The target is a YcaO domain-containing protein.

Target sequence: MKTTTGAIEATQEAVTELREALARAGITLPSLGLDVVTLAADPPRPLVELGCCTAETARLIAAALLPGEENRT

Starting minibinder: SEELRREARRLVDKLIRLFKQGKRKEVRETLEDVAEDIKDVKPRLARKIKEAGKVLEKQKSLISFERAAKEIGKRIVQ

A model of the two together, with the target as the first chain:
Amino acid sequence: MKTTTGAIEATQEAVTELREALARAGITLPSLGLDVVTLAADPPRPLVELGCCTAETARLIAAALLPGEENRT
Amino acid sequence: SEELRREARRLVDKLIRLFKQGKRKEVRETLEDVAEDIKDVKPRLARKIKEAGKVLEKQKSLISFERAAKEIGKRIVQ
């Protein structure tokens, strides 16, 4: 019970952190959240649902992950 | 929109009420109706909601049920 609640809280924190990081890069994942099916399970198996996005959004995410955008050589 | 957020709140409240009343088949049917309503606009979410309805029909914990129902409401308004 405590472990299950802790796992859900950690997963929600990861969703929030990811959404804020993407927002700082100007990126929106419109379906980002907890996966409702695995959250509904007994016991819950909390997962982050990333959802679908456009190819342009995927490329923006890839560019945001590249090292050195702010620290160019 | 604000209207969609109010509809999502009413859905969540209805689901919780049905759960507390032991009306498990009506929980599944309500979510199947929601999935049908949105399937042309959000087909992946509709499939997820329909599947979640099958799982929630069997859910016994109010805390776990409320958590999932509230997340469904959030996803509808995203």

All structures and outcomes here are computed predictions of the binding interface, and none is a measurement.

Does the K48→W design outperform the starting binder?

Prediction: No, it falls far behind. K48, on the binder's third helix, forms salt bridges with the target's D35 and E49 and rests against V37. With tryptophan there, no reliable bound arrangement emerges. A bulky, neutral ring probably cannot replace a positive charge beside these acidic residues. The starting binder remains the current lead.

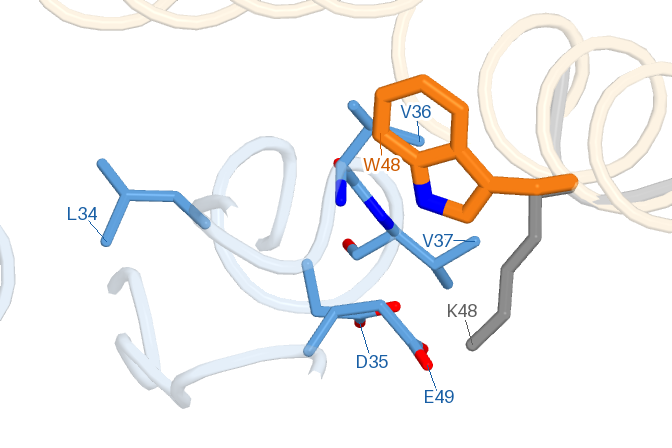
K48→W overlaid on the earlier pose near D35, V37 and E49, with the old side chain gray, the new one orange and target residues blue. In every panel, a dashed line is a polar contact in that particular model; only those that persist from model to model count as bonds in the text.

Does V55→N + R75→Q hurt or help binding?

Prediction: It helps. On the third helix, N55 keeps valine's contact with the target's A40, reaches A41 and hydrogen-bonds to the V37 backbone, which valine's side chain cannot do. On the fourth helix, Q75 keeps arginine's bond to the target's L34 backbone but gives up S31 and E49. The new hydrogen bond may contribute, though the edits cannot be credited separately. Both enter the current lead.

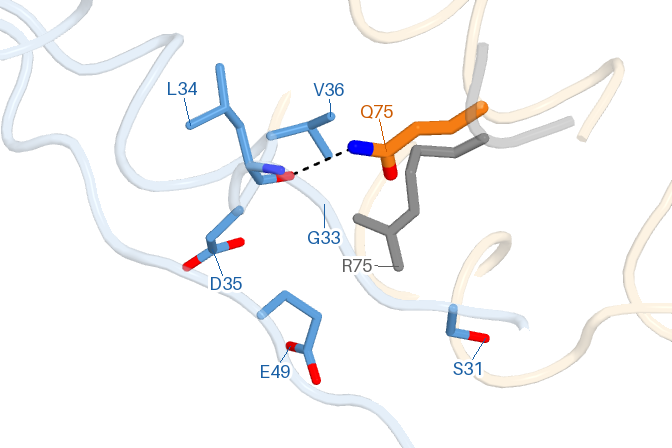
R75→Q beside the target's S31, L34 and E49.

Does Q59→P compromise binding?

Prediction: Yes, binding suffers. From the loop between the binder's third and fourth helices, Q59 hydrogen-bonds to the backbone of the target's A40 and A41 and lies against D42. Proline has no hydrogen-bond donor and only grazes D42. The binder's K60 picks up a bond to A40, apparently too little to compensate. Q59 stays.

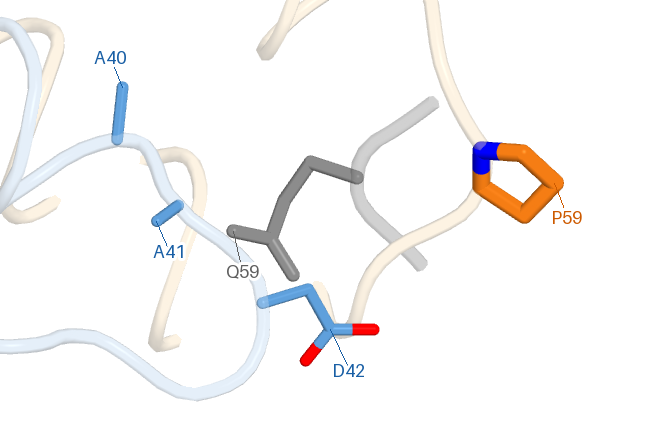
Q59→P near the target's A40, A41 and D42.

What consequence does A52→V have for binding?

Prediction: Binding becomes much weaker. A52, on the third helix, touches the target's V36, and valine extends this to V37 and A40. Meanwhile the binder's Q59 loses A41 and D42, and its A68 loses L39. The branched side chain may wedge the helices apart where alanine lets them sit close. The edit is dropped.

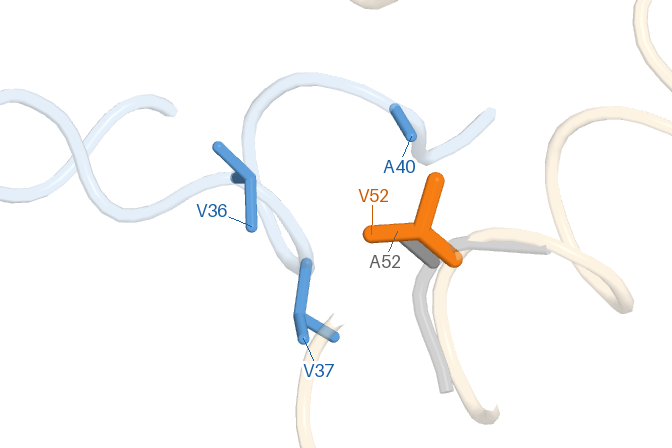
A52→V with the target's V36, V37 and A40.

Is there any binding benefit from L56→Y?

Prediction: None, and the cost is large. Leucine and tyrosine at this third-helix position both lie against the target's A40, but the binder's A52 now loses V36. The longer, rigid ring may disturb the fit, although such a small contact change hardly explains the size of the drop. L56 is kept.

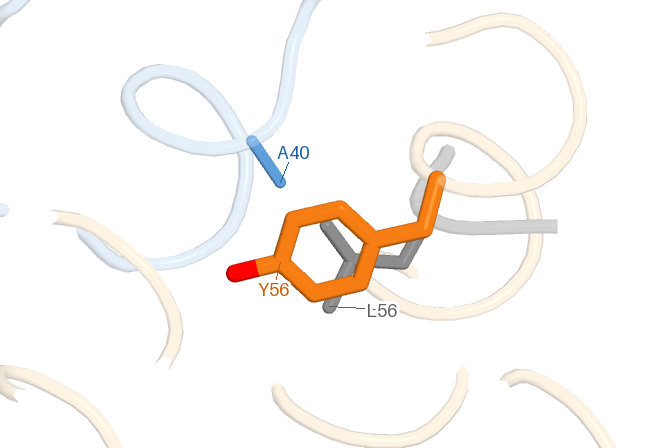
L56→Y next to the target's A40.

Does the S64→T design outperform the current lead?

Prediction: Yes, it does. S64, on the fourth helix, only brushes the target's P44, whereas threonine settles against it. The added methyl group plausibly suits the nonpolar proline ring. The binder's R67 also gains a salt bridge with the target's E9. This design becomes the current lead.

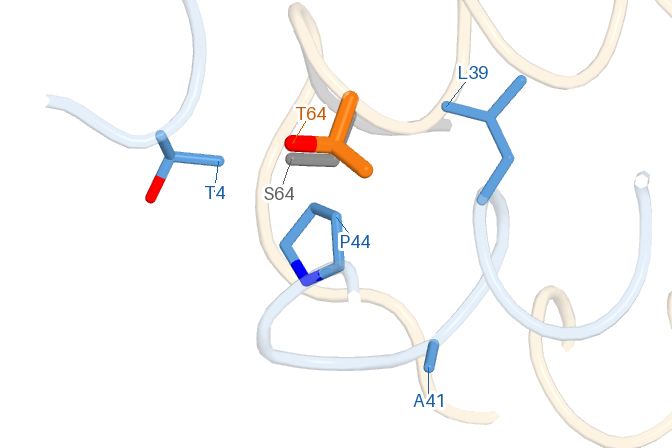
S64→T among the target's T4, L39, A41 and P44.

Does N55→I + R67→H hurt or help?

Prediction: It hurts. I55 still touches the target's A40 but loses A41 and the hydrogen bond to the V37 backbone. On the fourth helix, the shorter H67 keeps the target's I8 but loses arginine's salt bridge to E9 and hydrogen bond to Q12. Each edit removes polar contacts, so either could be responsible. Neither is retained.

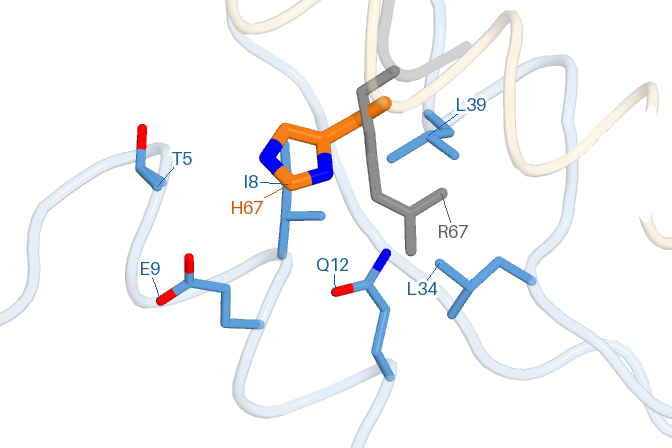
R67→H facing the target's I8, E9 and Q12.

Is binding compromised by E51→Q + A68→L?

Prediction: Yes, it weakens. Q51, on the third helix, meets the target's V37 just as glutamate does. L68, on the fourth, adds the target's V36 to alanine's contacts with L39 and A40. However, the binder's Q59 loses its hold on A40, A41 and D42, while its K58 and K60 come into contact instead. Leucine's bulk may shift this loop, but the charge removed at position 51 could also matter. The current lead stands.

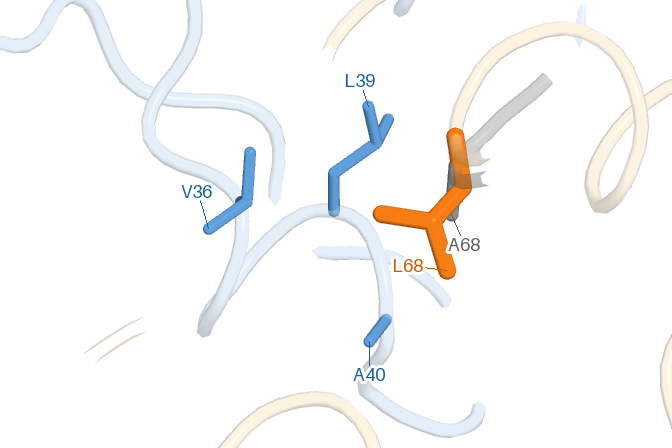
A68→L with the target's V36, L39 and A40.

What does F19→Y + T64→I do to binding?

Prediction: Binding becomes stronger. Position 19, on the binder's first helix, has no lasting target contact with either ring. I64 rests on the target's P44, as threonine does. Isoleucine offers a more hydrophobic surface, but the unchanged contacts neither explain the gain nor show which edit supplies it. Both are carried forward.

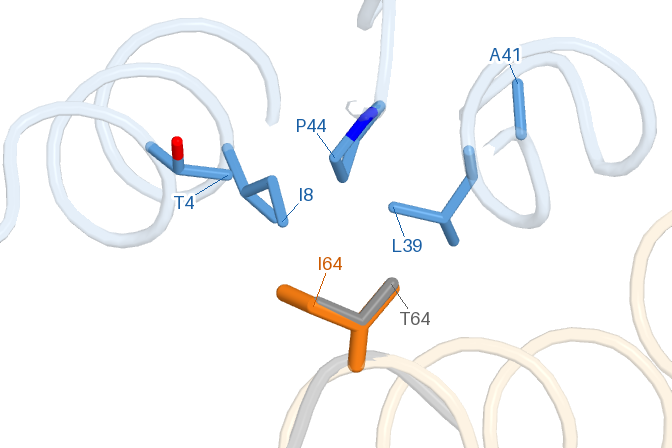
T64→I amid the target's T4, I8, L39 and P44.

Does R67→Y bring any binding benefit?

Prediction: No benefit, and no harm. In the current lead, R67 touches the target's I8 and hydrogen-bonds to Q12. Tyrosine spreads across T5, I8, E9 and Q12 and hydrogen-bonds to E9. Elsewhere, the binder's R44 loses its salt bridge to E49, and its Q59 loses D42. Gains and losses may cancel, and position 67 seems not to require a positive charge. R67 stays.

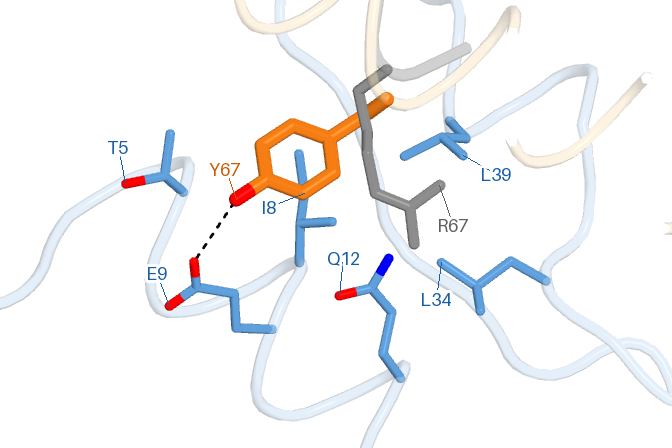
R67→Y along the target's T5, I8, E9 and Q12.

Does the I64→T + R67→Y design outperform the current lead?

Prediction: No, they perform alike. T64 keeps the contact with the target's P44, and Y67 again trades the hydrogen bond to Q12 for one to E9. Since R67→Y alone is also neutral, threonine and isoleucine look about equally suitable in this setting, which cautions against crediting the earlier gain to I64 alone. The current lead is unchanged.

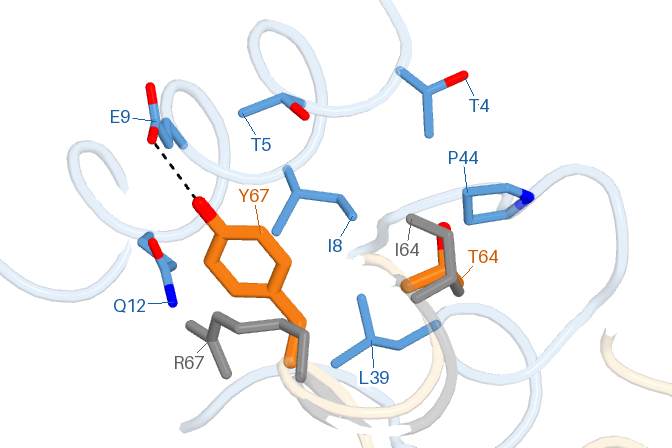
I64→T + R67→Y with the target's T5, I8, E9, Q12 and P44.

Does N55→V + Q59→K hurt or help binding?

Prediction: It hurts badly. V55 touches the target's A40 and A41 but gives up the hydrogen bond to the V37 backbone. K59 still bonds to the A40 and A41 backbone, yet no longer lies against D42. As with isoleucine, a nonpolar residue at 55 accompanies a decline, which hints that asparagine's amide matters, though lysine may share the blame. Both edits are discarded.

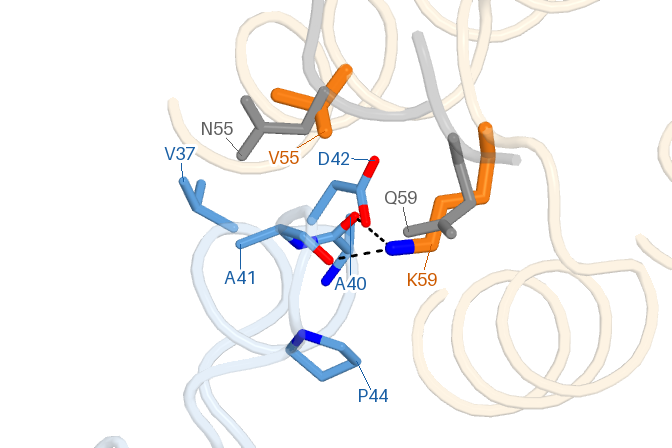
N55→V + Q59→K near the target's V37, A40, A41 and D42.

Does K70→Q compromise binding?

Prediction: No, binding is intact. Although position 70 lies on the fourth helix, neither lysine nor glutamine stays in contact with the target, which probably explains why losing the charge matters so little. With nothing gained, K70 remains.

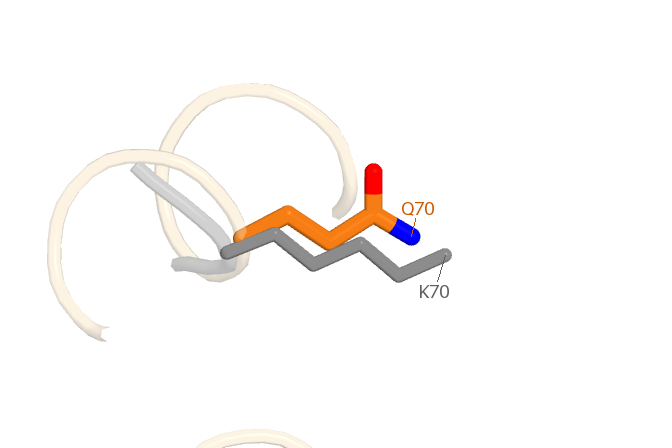
K70→Q, with no target residue near enough to draw.

What consequence does K48→R have for binding?

Prediction: Essentially none. Arginine keeps the salt bridge with the target's D35 and the contact with V37, though it loses E49. Set beside the tryptophan result, this suggests that the position needs a flexible, positively charged side chain that can reach D35. The current lead keeps lysine.

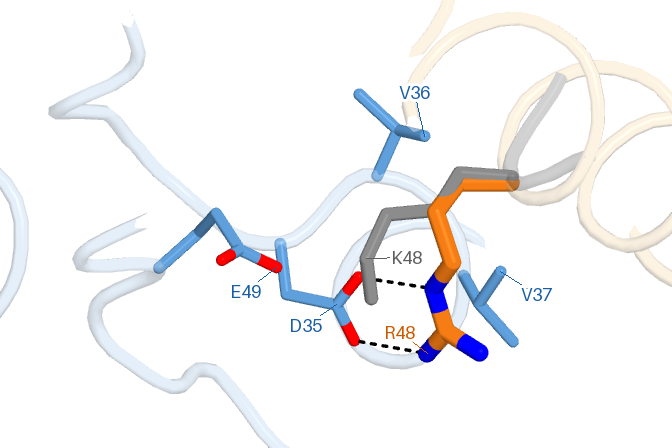
K48→R beside the target's D35, V37 and E49.

Is anything gained from R44→L + L56→V?

Prediction: No, the pair is a liability. On the third helix, L44 exchanges arginine's salt bridge with the target's E49 for contact with G51. V56 still touches the target's A40. The lost charge may matter, but that bridge also disappears with R67→Y at no net cost, so the smaller residue at 56 is a suspect too. Neither edit is kept.

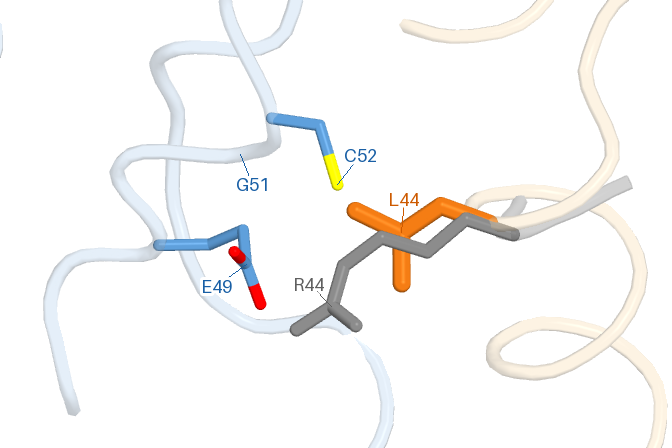
R44→L near the target's E49, G51 and C52.

Does the I63→R + E71→Y design outperform the current lead?

Prediction: No, it does far worse. Both edits lie on the fourth helix, where position 63 only skims the target's T5 before and after. Y71 keeps glutamate's contacts with the target's L34, V36 and L39, adding G33 and a hydrogen bond to the L34 backbone. Yet the binder's R67, Q75 and Q78 lose their bonds to Q12, L34 and L32, respectively. The ring may displace its neighbours, though an effect of R63 cannot be excluded. The current lead holds.

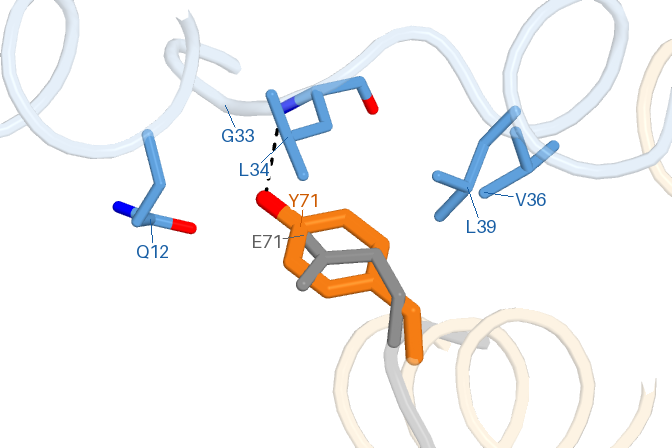
E71→Y with the target's G33, L34, V36 and L39.

Does Q78→W hurt or help?

Prediction: It hurts. Q78, the binder's last residue, hydrogen-bonds to the backbone of the target's P30 and L32, whereas tryptophan finds no stable contact. This target loop seems better served by a slim, polar side chain than by a large ring. Q78 stays.

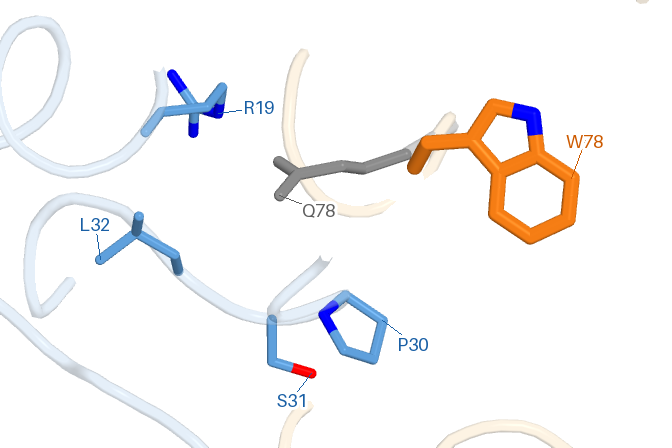
Q78→W near the target's R19, P30, S31 and L32.

Is binding compromised by Q59→F?

Prediction: Yes, severely. Phenylalanine lies against the target's L39 and A40 but gives up the backbone bonds to A40 and A41 and the contact with D42. The binder's N55 also loses V37 and A40, and its A52 loses V36. New contacts from the binder's I64 and R67 suggest a shifted fit that does not repay these losses. The edit is dropped.

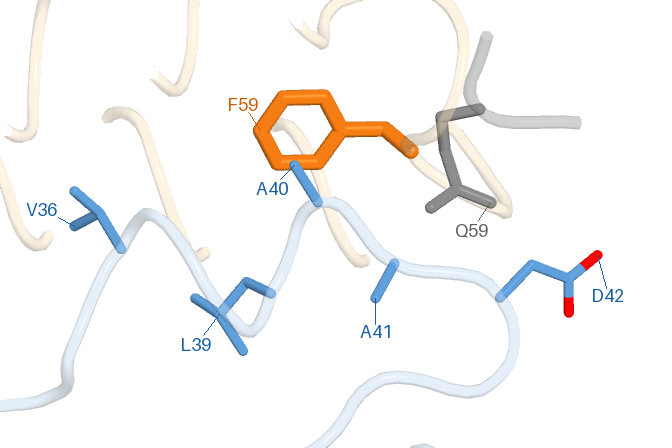
Q59→F among the target's L39, A40, A41 and D42.

The best design overall comes from F19→Y + T64→I and differs from the start by F19→Y + V55→N + S64→I + R75→Q. It is predicted to bind far better than the starting binder, with a confidently modelled interface.

Final sequence: SEELRREARRLVDKLIRLYKQGKRKEVRETLEDVAEDIKDVKPRLARKIKEAGKNLEKQKSLIIFERAAKEIGKQIVQ

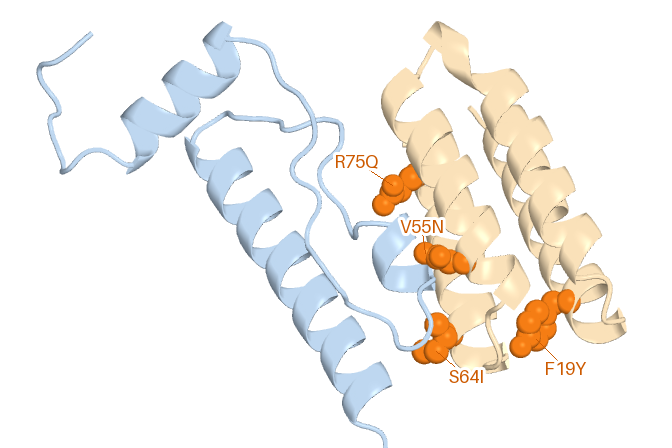
The final complex, with the target pale blue, the binder pale orange and side chains that differ from the start as orange spheres.

The predictions favor a binder whose third and fourth helices fit closely around the target's V36, V37, L39 and A40. On the binder, that means alanine at 52, leucine at 56 and probably alanine at 68, with E51, E71 and I72 completing the contact surface. Threonine or isoleucine at 64 suits the target's P44.

Around this core, they favor amide side chains that hydrogen-bond to the target's backbone: Q59 to A40 and A41, Q78 to P30 and L32 and, on evidence from paired edits only, N55 to V37 and Q75 to L34. Binder position 48 calls for lysine or arginine facing the target's D35, with R44 a less certain partner for E49. Position 67 accepts arginine or tyrosine along the target's I8, E9 and Q12.

The predictions argue against large rings at binder positions 48, 56, 59 and 78, and possibly 71, against proline at 59 and against extra bulk at 52. A side chain that touches more of the target can still weaken predicted binding, especially when its neighbours lose their hydrogen bonds.